# A minibinder against SsgA, round by round

The target is the Streptomyces sporulation and cell division protein SsgA, from Geodermatophilaceae.

Target sequence: MAHGSTSRYSCPLTLQLIGPRSWTEVPALLSYEAADPFAVRITFGDVAGPEAADDGVTWLVGRDLLRVGMDRPAGDGDVRVWPASATADVLFLHLRAPSGEALFELSRATLSAFLRETEALVPVGSEAAVLDLDDELTVLLSNGGADPTGR

Starting binder sequence: SKREIISFVKYEGQNYIFLFEIDEELLGEENEEELREYLREILEEQGYPPDLIEQTVDMTIRLARQ

All structures and changes in binding come from computation, and none is measured.

## The binder's strands and helices

Round 1. The variant with Gln14Tyr, Glu21Asp, Tyr48Gly and Gln66Glu will presumably bind far more weakly than the starting design. Beforehand, binder Gln14 and Glu21, in strand 2, respectively touch target Pro98 and form a salt bridge with target Arg21. Binder loop residue Tyr48 rests against target Ser99. The variant cannot be placed reliably on the target, so no one substitution can be blamed.

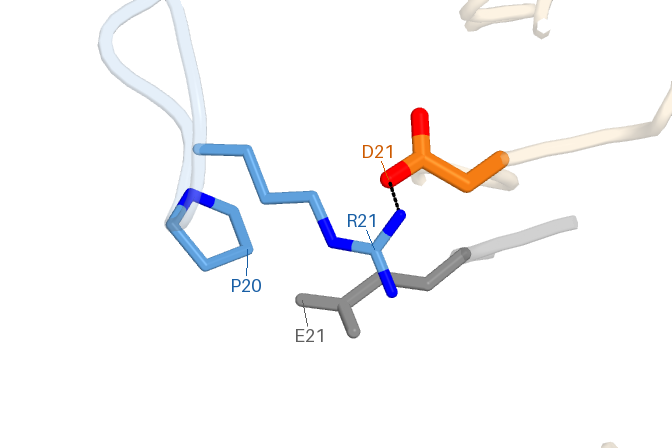
Glu21Asp near target Pro20 and Arg21, with the old side chain gray, the new one orange and target residues blue. Throughout, dashed lines are the polar contacts of just the one model drawn; the text follows the consensus of the predictions, so the two can differ.

Round 2. The thing to know about Ile61Arg is that it strengthens the predicted interaction. Neither residue at this helix 2 position keeps a contact with the target, and binder Asn15 loses its packing against target Val57, so the contacts do not explain the gain. This variant becomes the working design.

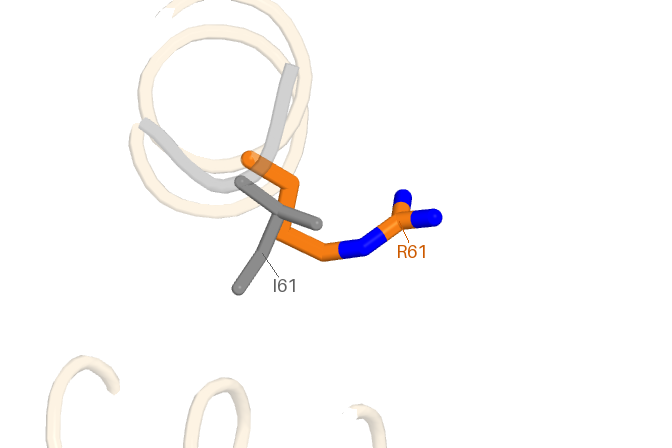
Ile61Arg, with no target residue close enough to draw.

Round 3. Here Glu4Met, Ile42Lys, Glu54Lys and Met59Lys are examined together. Computed binding is enhanced, and all four are kept. In strand 1, binder Met4 lies against target Leu17 and Gly19, where Glu4 met target Pro20. In helix 2, Met59 only grazed target Asp46, whereas Lys59 lies along target Asp55 and hydrogen-bonds to its backbone. Binder positions 42 and 54 stay off the interface.

Elsewhere, binder Ile6 gains target Val26, binder Asn15 regains target Val57, and binder Glu21 trades its salt bridge for contact with target Pro20. Methionine beside leucine and lysine beside aspartate are both plausible contributors, but neither is tested alone.

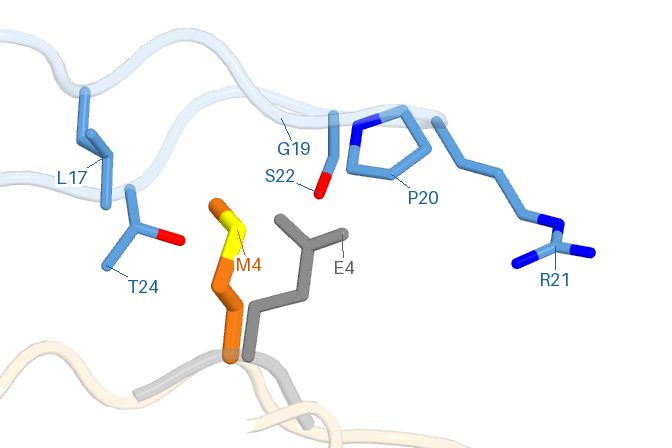
Glu4Met beside target Leu17, Gly19, Pro20 and Thr24.

Round 4. Tyr48Leu with Gln66Lys is likely neutral for predicted binding, and the pair is not kept. Binder Leu48 gives up the contact with target Ser99, while terminal Lys66 turns a glancing touch on target Asp46 into a salt bridge. The effects may cancel, or both may be small.

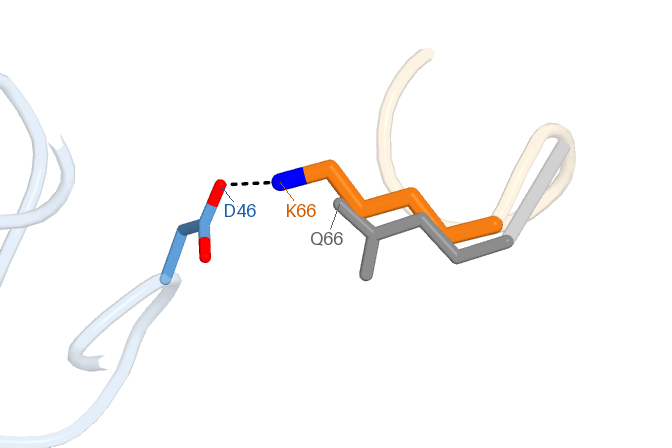
Gln66Lys beside target Asp46.

## Strand 2 beside target Val57 to Trp59

Round 5. The binder with Asn15Leu and Phe18Tyr is predicted to underperform the working design by a wide margin. Binder Asn15 normally sits against target Val57 and Trp59 and hydrogen-bonds to the backbone of target Thr58, while binder Phe18 touches target Ser99. Leucine's side chain cannot form that bond, a possible cause, but no dependable bound structure emerges.

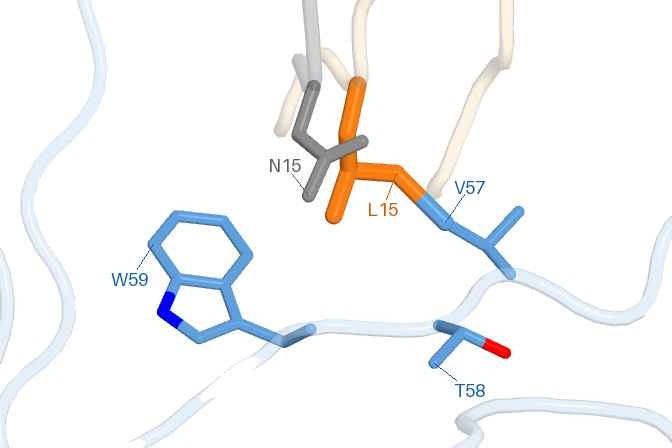
Asn15Leu beside target Val57, Thr58 and Trp59.

Round 6. The variant with Asn15Glu, Leu19Phe, Asp23Glu and Gln46Arg is expected to show far weaker binding. Its placement is uncertain. Of the replaced binder residues, only Asn15 is well engaged, with Leu19 just brushing target Leu17. A longer, charged glutamate may fit poorly by the target Thr58 backbone, though the other substitutions could also matter.

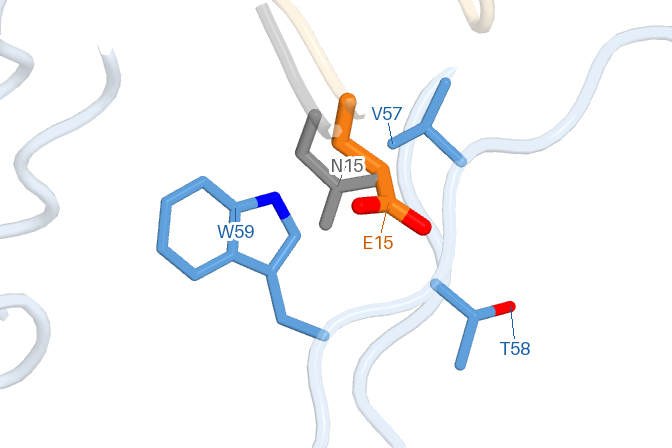
Asn15Glu beside target Val57, Thr58 and Trp59.

Round 7. The point about Asn15Asp with Ile17Leu is that the pair weakens the modelled interaction. Binder Leu17 keeps isoleucine's contacts, including target Trp59, Leu95 and Ala97, and adds target Gly100 and Ala102. Binder Asp15, however, loses target Trp59 and the bond to target Thr58, and binder Glu21 leaves target Pro20. Aspartate lacks asparagine's side-chain hydrogen-bond donor, which suggests that the amide matters.

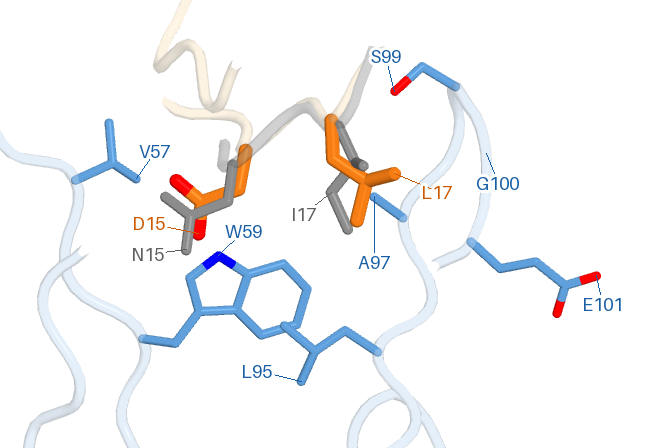
Ile17Leu and Asn15Asp among target Val57, Trp59, Leu95 and Ala97.

## Both strands and helix 2

Round 8. Here Met4Leu and Arg62Lys are examined. Predicted binding is essentially unaffected, and neither is kept. Binder Leu4 still reaches target Leu17 and exchanges target Gly19 for Thr24. In helix 2, Lys62 loses arginine's salt bridge with target Asp55, so that bridge appears dispensable, unless the leucine compensates.

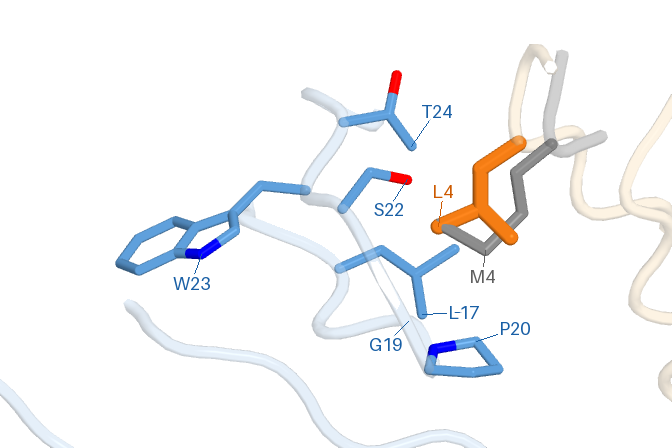
Met4Leu beside target Leu17, Gly19 and Thr24.

Round 9. Phe18Asp is likely detrimental to computed binding, relative to the working design. The binder's ring lies against target Ser99, and the short, charged aspartate makes no lasting contact. Losing that packing is a reasonable explanation.

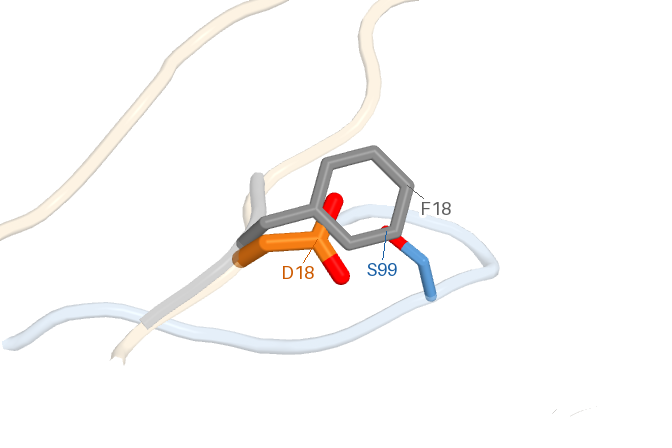
Phe18Asp near target Ser99.

Round 10. The binder with Phe18Lys is predicted to fall far short of the working design. Lysine also loses target Ser99. Although binder Ile17 gains target Gly100, binder Ile6 and Gln14 part from target Val26 and Pro98, respectively. Since either charge is unfavorable, the nonpolar ring may help seat the strands.

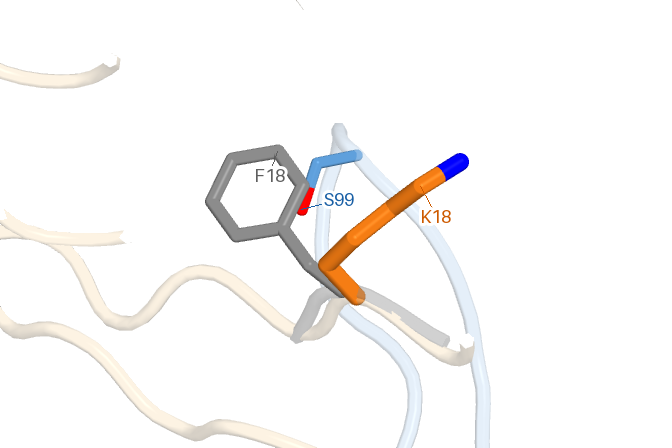
Phe18Lys near target Ser99.

Round 11. The variant with Ile6Leu, Tyr16Lys, Glu32Asp and Arg62Asp is expected to bind far more weakly. In the working design, binder Ile6 meets target Leu17 and Val26, binder Tyr16 meets target Ser99, and binder Glu32 is off the interface. Binder Asp62 might repel target Asp55, arginine's former partner, but without a trustworthy complex the cause stays open.

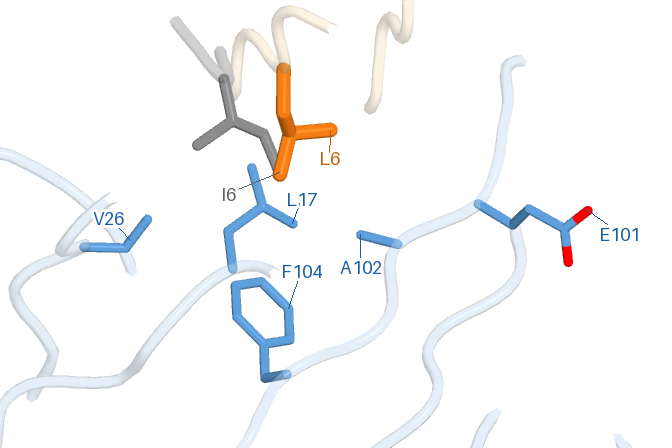
Ile6Leu near target Leu17, Val26 and Phe104.

Round 12. The thing to know about Leu63Lys is that it leaves the predicted interaction about the same. Neither side chain at this helix 2 position holds on to the target, which fits the result. The working design keeps leucine.

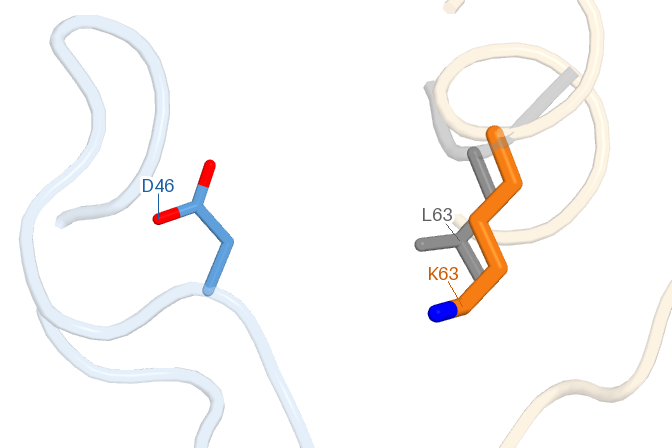
Leu63Lys near target Asp46.

Round 13. Here Ile17Asn is examined. Modelled binding is greatly diminished. Binder Asn17 keeps the backbone hydrogen bond to target Ser99 and adds another bond to that serine, but loses the packing against target Trp59, Leu95, Ala97 and Glu101. Polar bonding apparently cannot replace a hydrophobic side chain in this largely nonpolar patch.

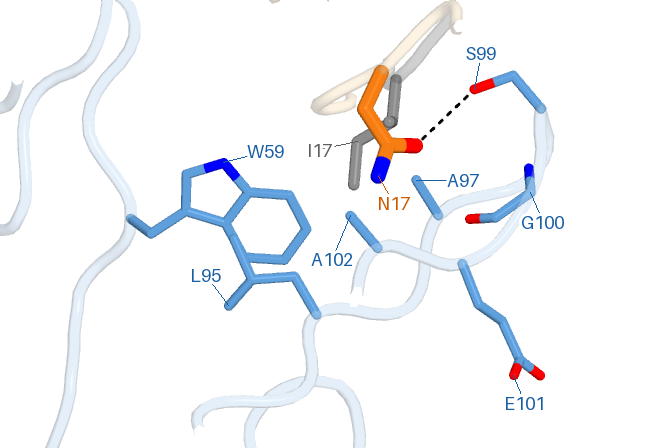
Ile17Asn among target Trp59, Leu95, Ala97 and Ser99.

Round 14. Ile6Asn with Arg62Asn is likely very detrimental to predicted binding. The pair puts a polar amide where binder Ile6 covered target Leu17 and Val26, and removes the charge facing target Asp55. No convincing bound arrangement results. Round 8 tolerates losing the salt bridge, so suspicion falls more on position 6.

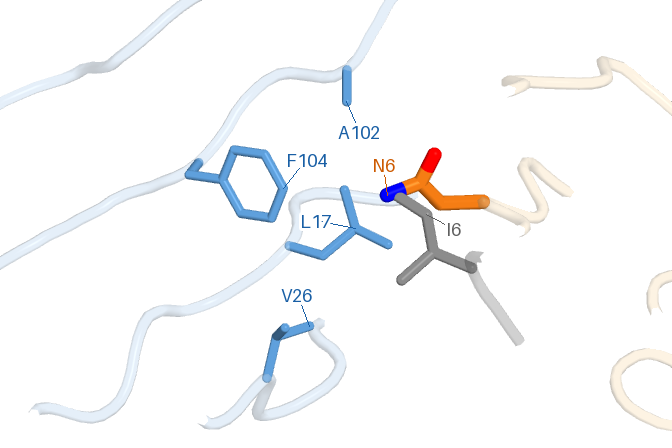
Ile6Asn near target Leu17, Val26, Ala102 and Phe104.

## Around target Phe44 and the Ser99 loop

Round 15. The binder with Met4Val, Phe8Tyr, Tyr16Trp and Phe18Gln is computed to trail far behind the working design. All four alter contacting strand residues, and the binding mode is unresolved. Binder Phe8 normally nestles against target Phe44, Val57 and Phe104, where an added hydroxyl could be costly to bury, but its effect cannot be separated from the rest.

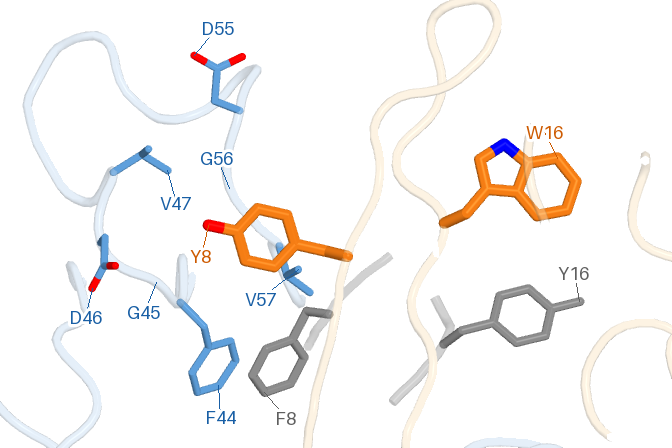
Phe8Tyr and Tyr16Trp, with target Phe44, Asp55 and Val57 among the residues drawn.

Round 16. The variant with Tyr16Asp and Thr56Val is expected to show stronger binding, and both join the working design. Where binder Tyr16 simply leaned on target Ser99, Asp16 also touches target Pro98 and hydrogen-bonds to the serine's side chain and backbone. Binder Ile17 shifts its backbone bond from target Ser99 to the Gly100 backbone, and packs against that glycine in place of target Glu101. Binder Met4 gains target Pro20.

A short carboxylate seems well suited to this loop's hydrogen-bond donors. Binder position 56, in helix 2, stays off the interface, but valine could contribute through the fold.

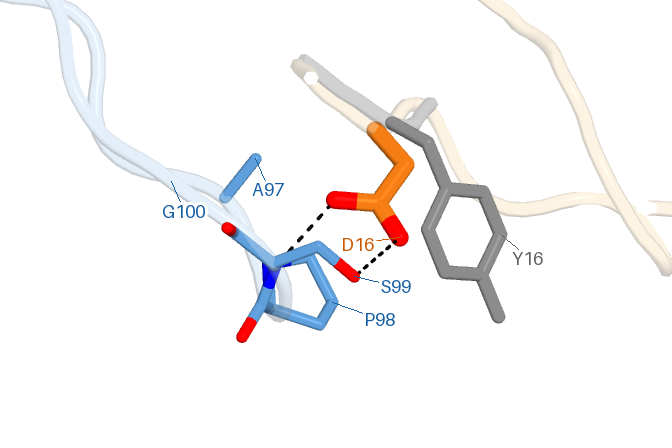
Tyr16Asp beside target Ala97, Pro98, Ser99 and Gly100.

Round 17. The point about Leu63Glu is that it leaves computed binding largely alone. Glutamate merely skims target Gly45, where leucine had no lasting contact, so the position again looks peripheral. The substitution is not kept.

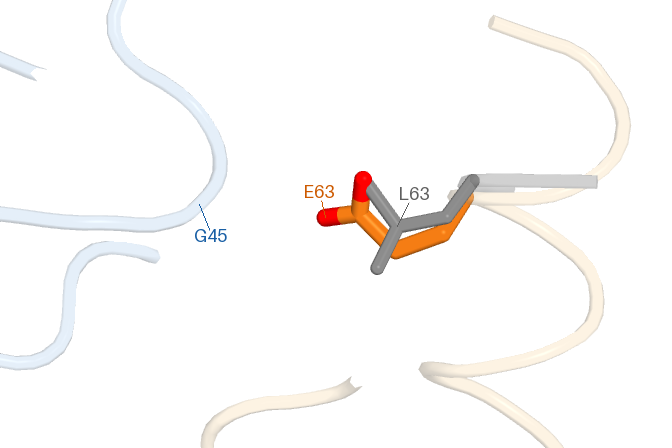
Leu63Glu near target Gly45.

Round 18. Here Phe8Tyr, Asp16Leu, Tyr48Gln and Arg62Phe are examined. Predicted binding is sharply diminished, with no reliable placement. Binder Leu16 cannot reproduce aspartate's hydrogen bonds to target Ser99, and binder Tyr48, which by now also bonds to that serine, is replaced. Binder Phe62 cannot form a salt bridge with target Asp55, and binder Tyr8 adds polarity by target Phe44 and Val57. Any of these could contribute.

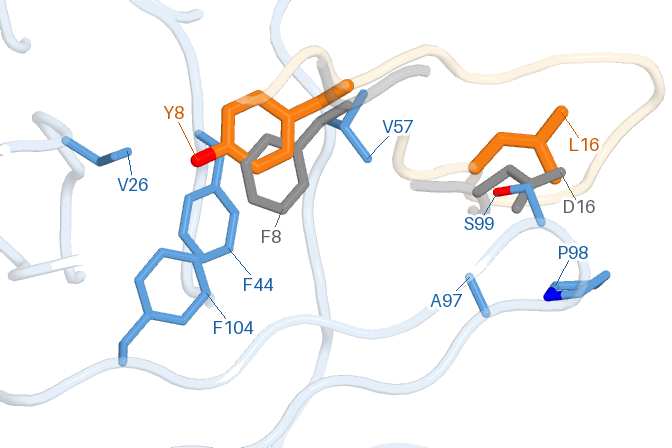
Phe8Tyr and Asp16Leu with target Phe44, Val57, Pro98 and Ser99.

## The whole interface

The best design comes from round 16 and is predicted to bind far better than the start, with a confidently modelled interface. It carries Glu4Met, Tyr16Asp, Ile42Lys, Glu54Lys, Thr56Val, Met59Lys and Ile61Arg.

Final binder sequence: SKRMIISFVKYEGQNDIFLFEIDEELLGEENEEELREYLREKLEEQGYPPDLIKQVVDKTRRLARQ

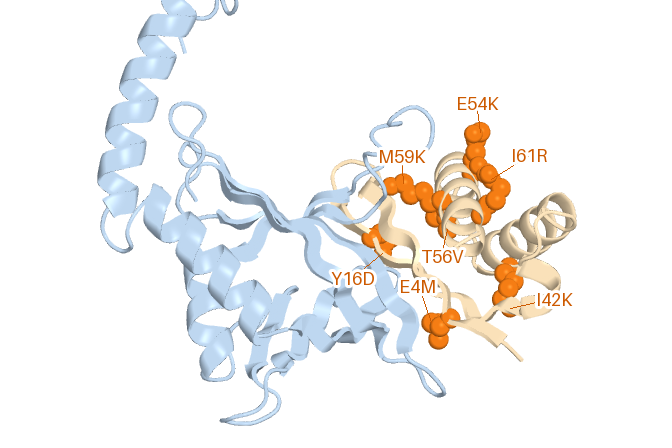
The final complex, with the target pale blue, the binder pale orange and side chains that differ from the start as orange spheres.

The predictions favor a nonpolar face on binder strand 1: methionine or leucine at position 4 against target Leu17, Ile6 against target Leu17 and Val26, and Phe8 against target Phe44 and Val57. On strand 2, they favor the amide of Asn15 at the target Thr58 backbone, the carboxylate of Asp16 at target Ser99, hydrophobic Ile17 against target Trp59, Leu95 and Ala97, and the ring of Phe18 beside target Ser99. Binder Lys59 and Arg62 supply positive charge near target Asp55, although the salt bridge seems optional, and binder position 63 tolerates either charge.

The clearest things to avoid, each tested alone, are polar asparagine at binder position 17 and a charged residue at 18. Replacing binder Ile6, Phe8 or Asn15 also always accompanies weaker predicted binding, though that evidence comes only from combined substitutions.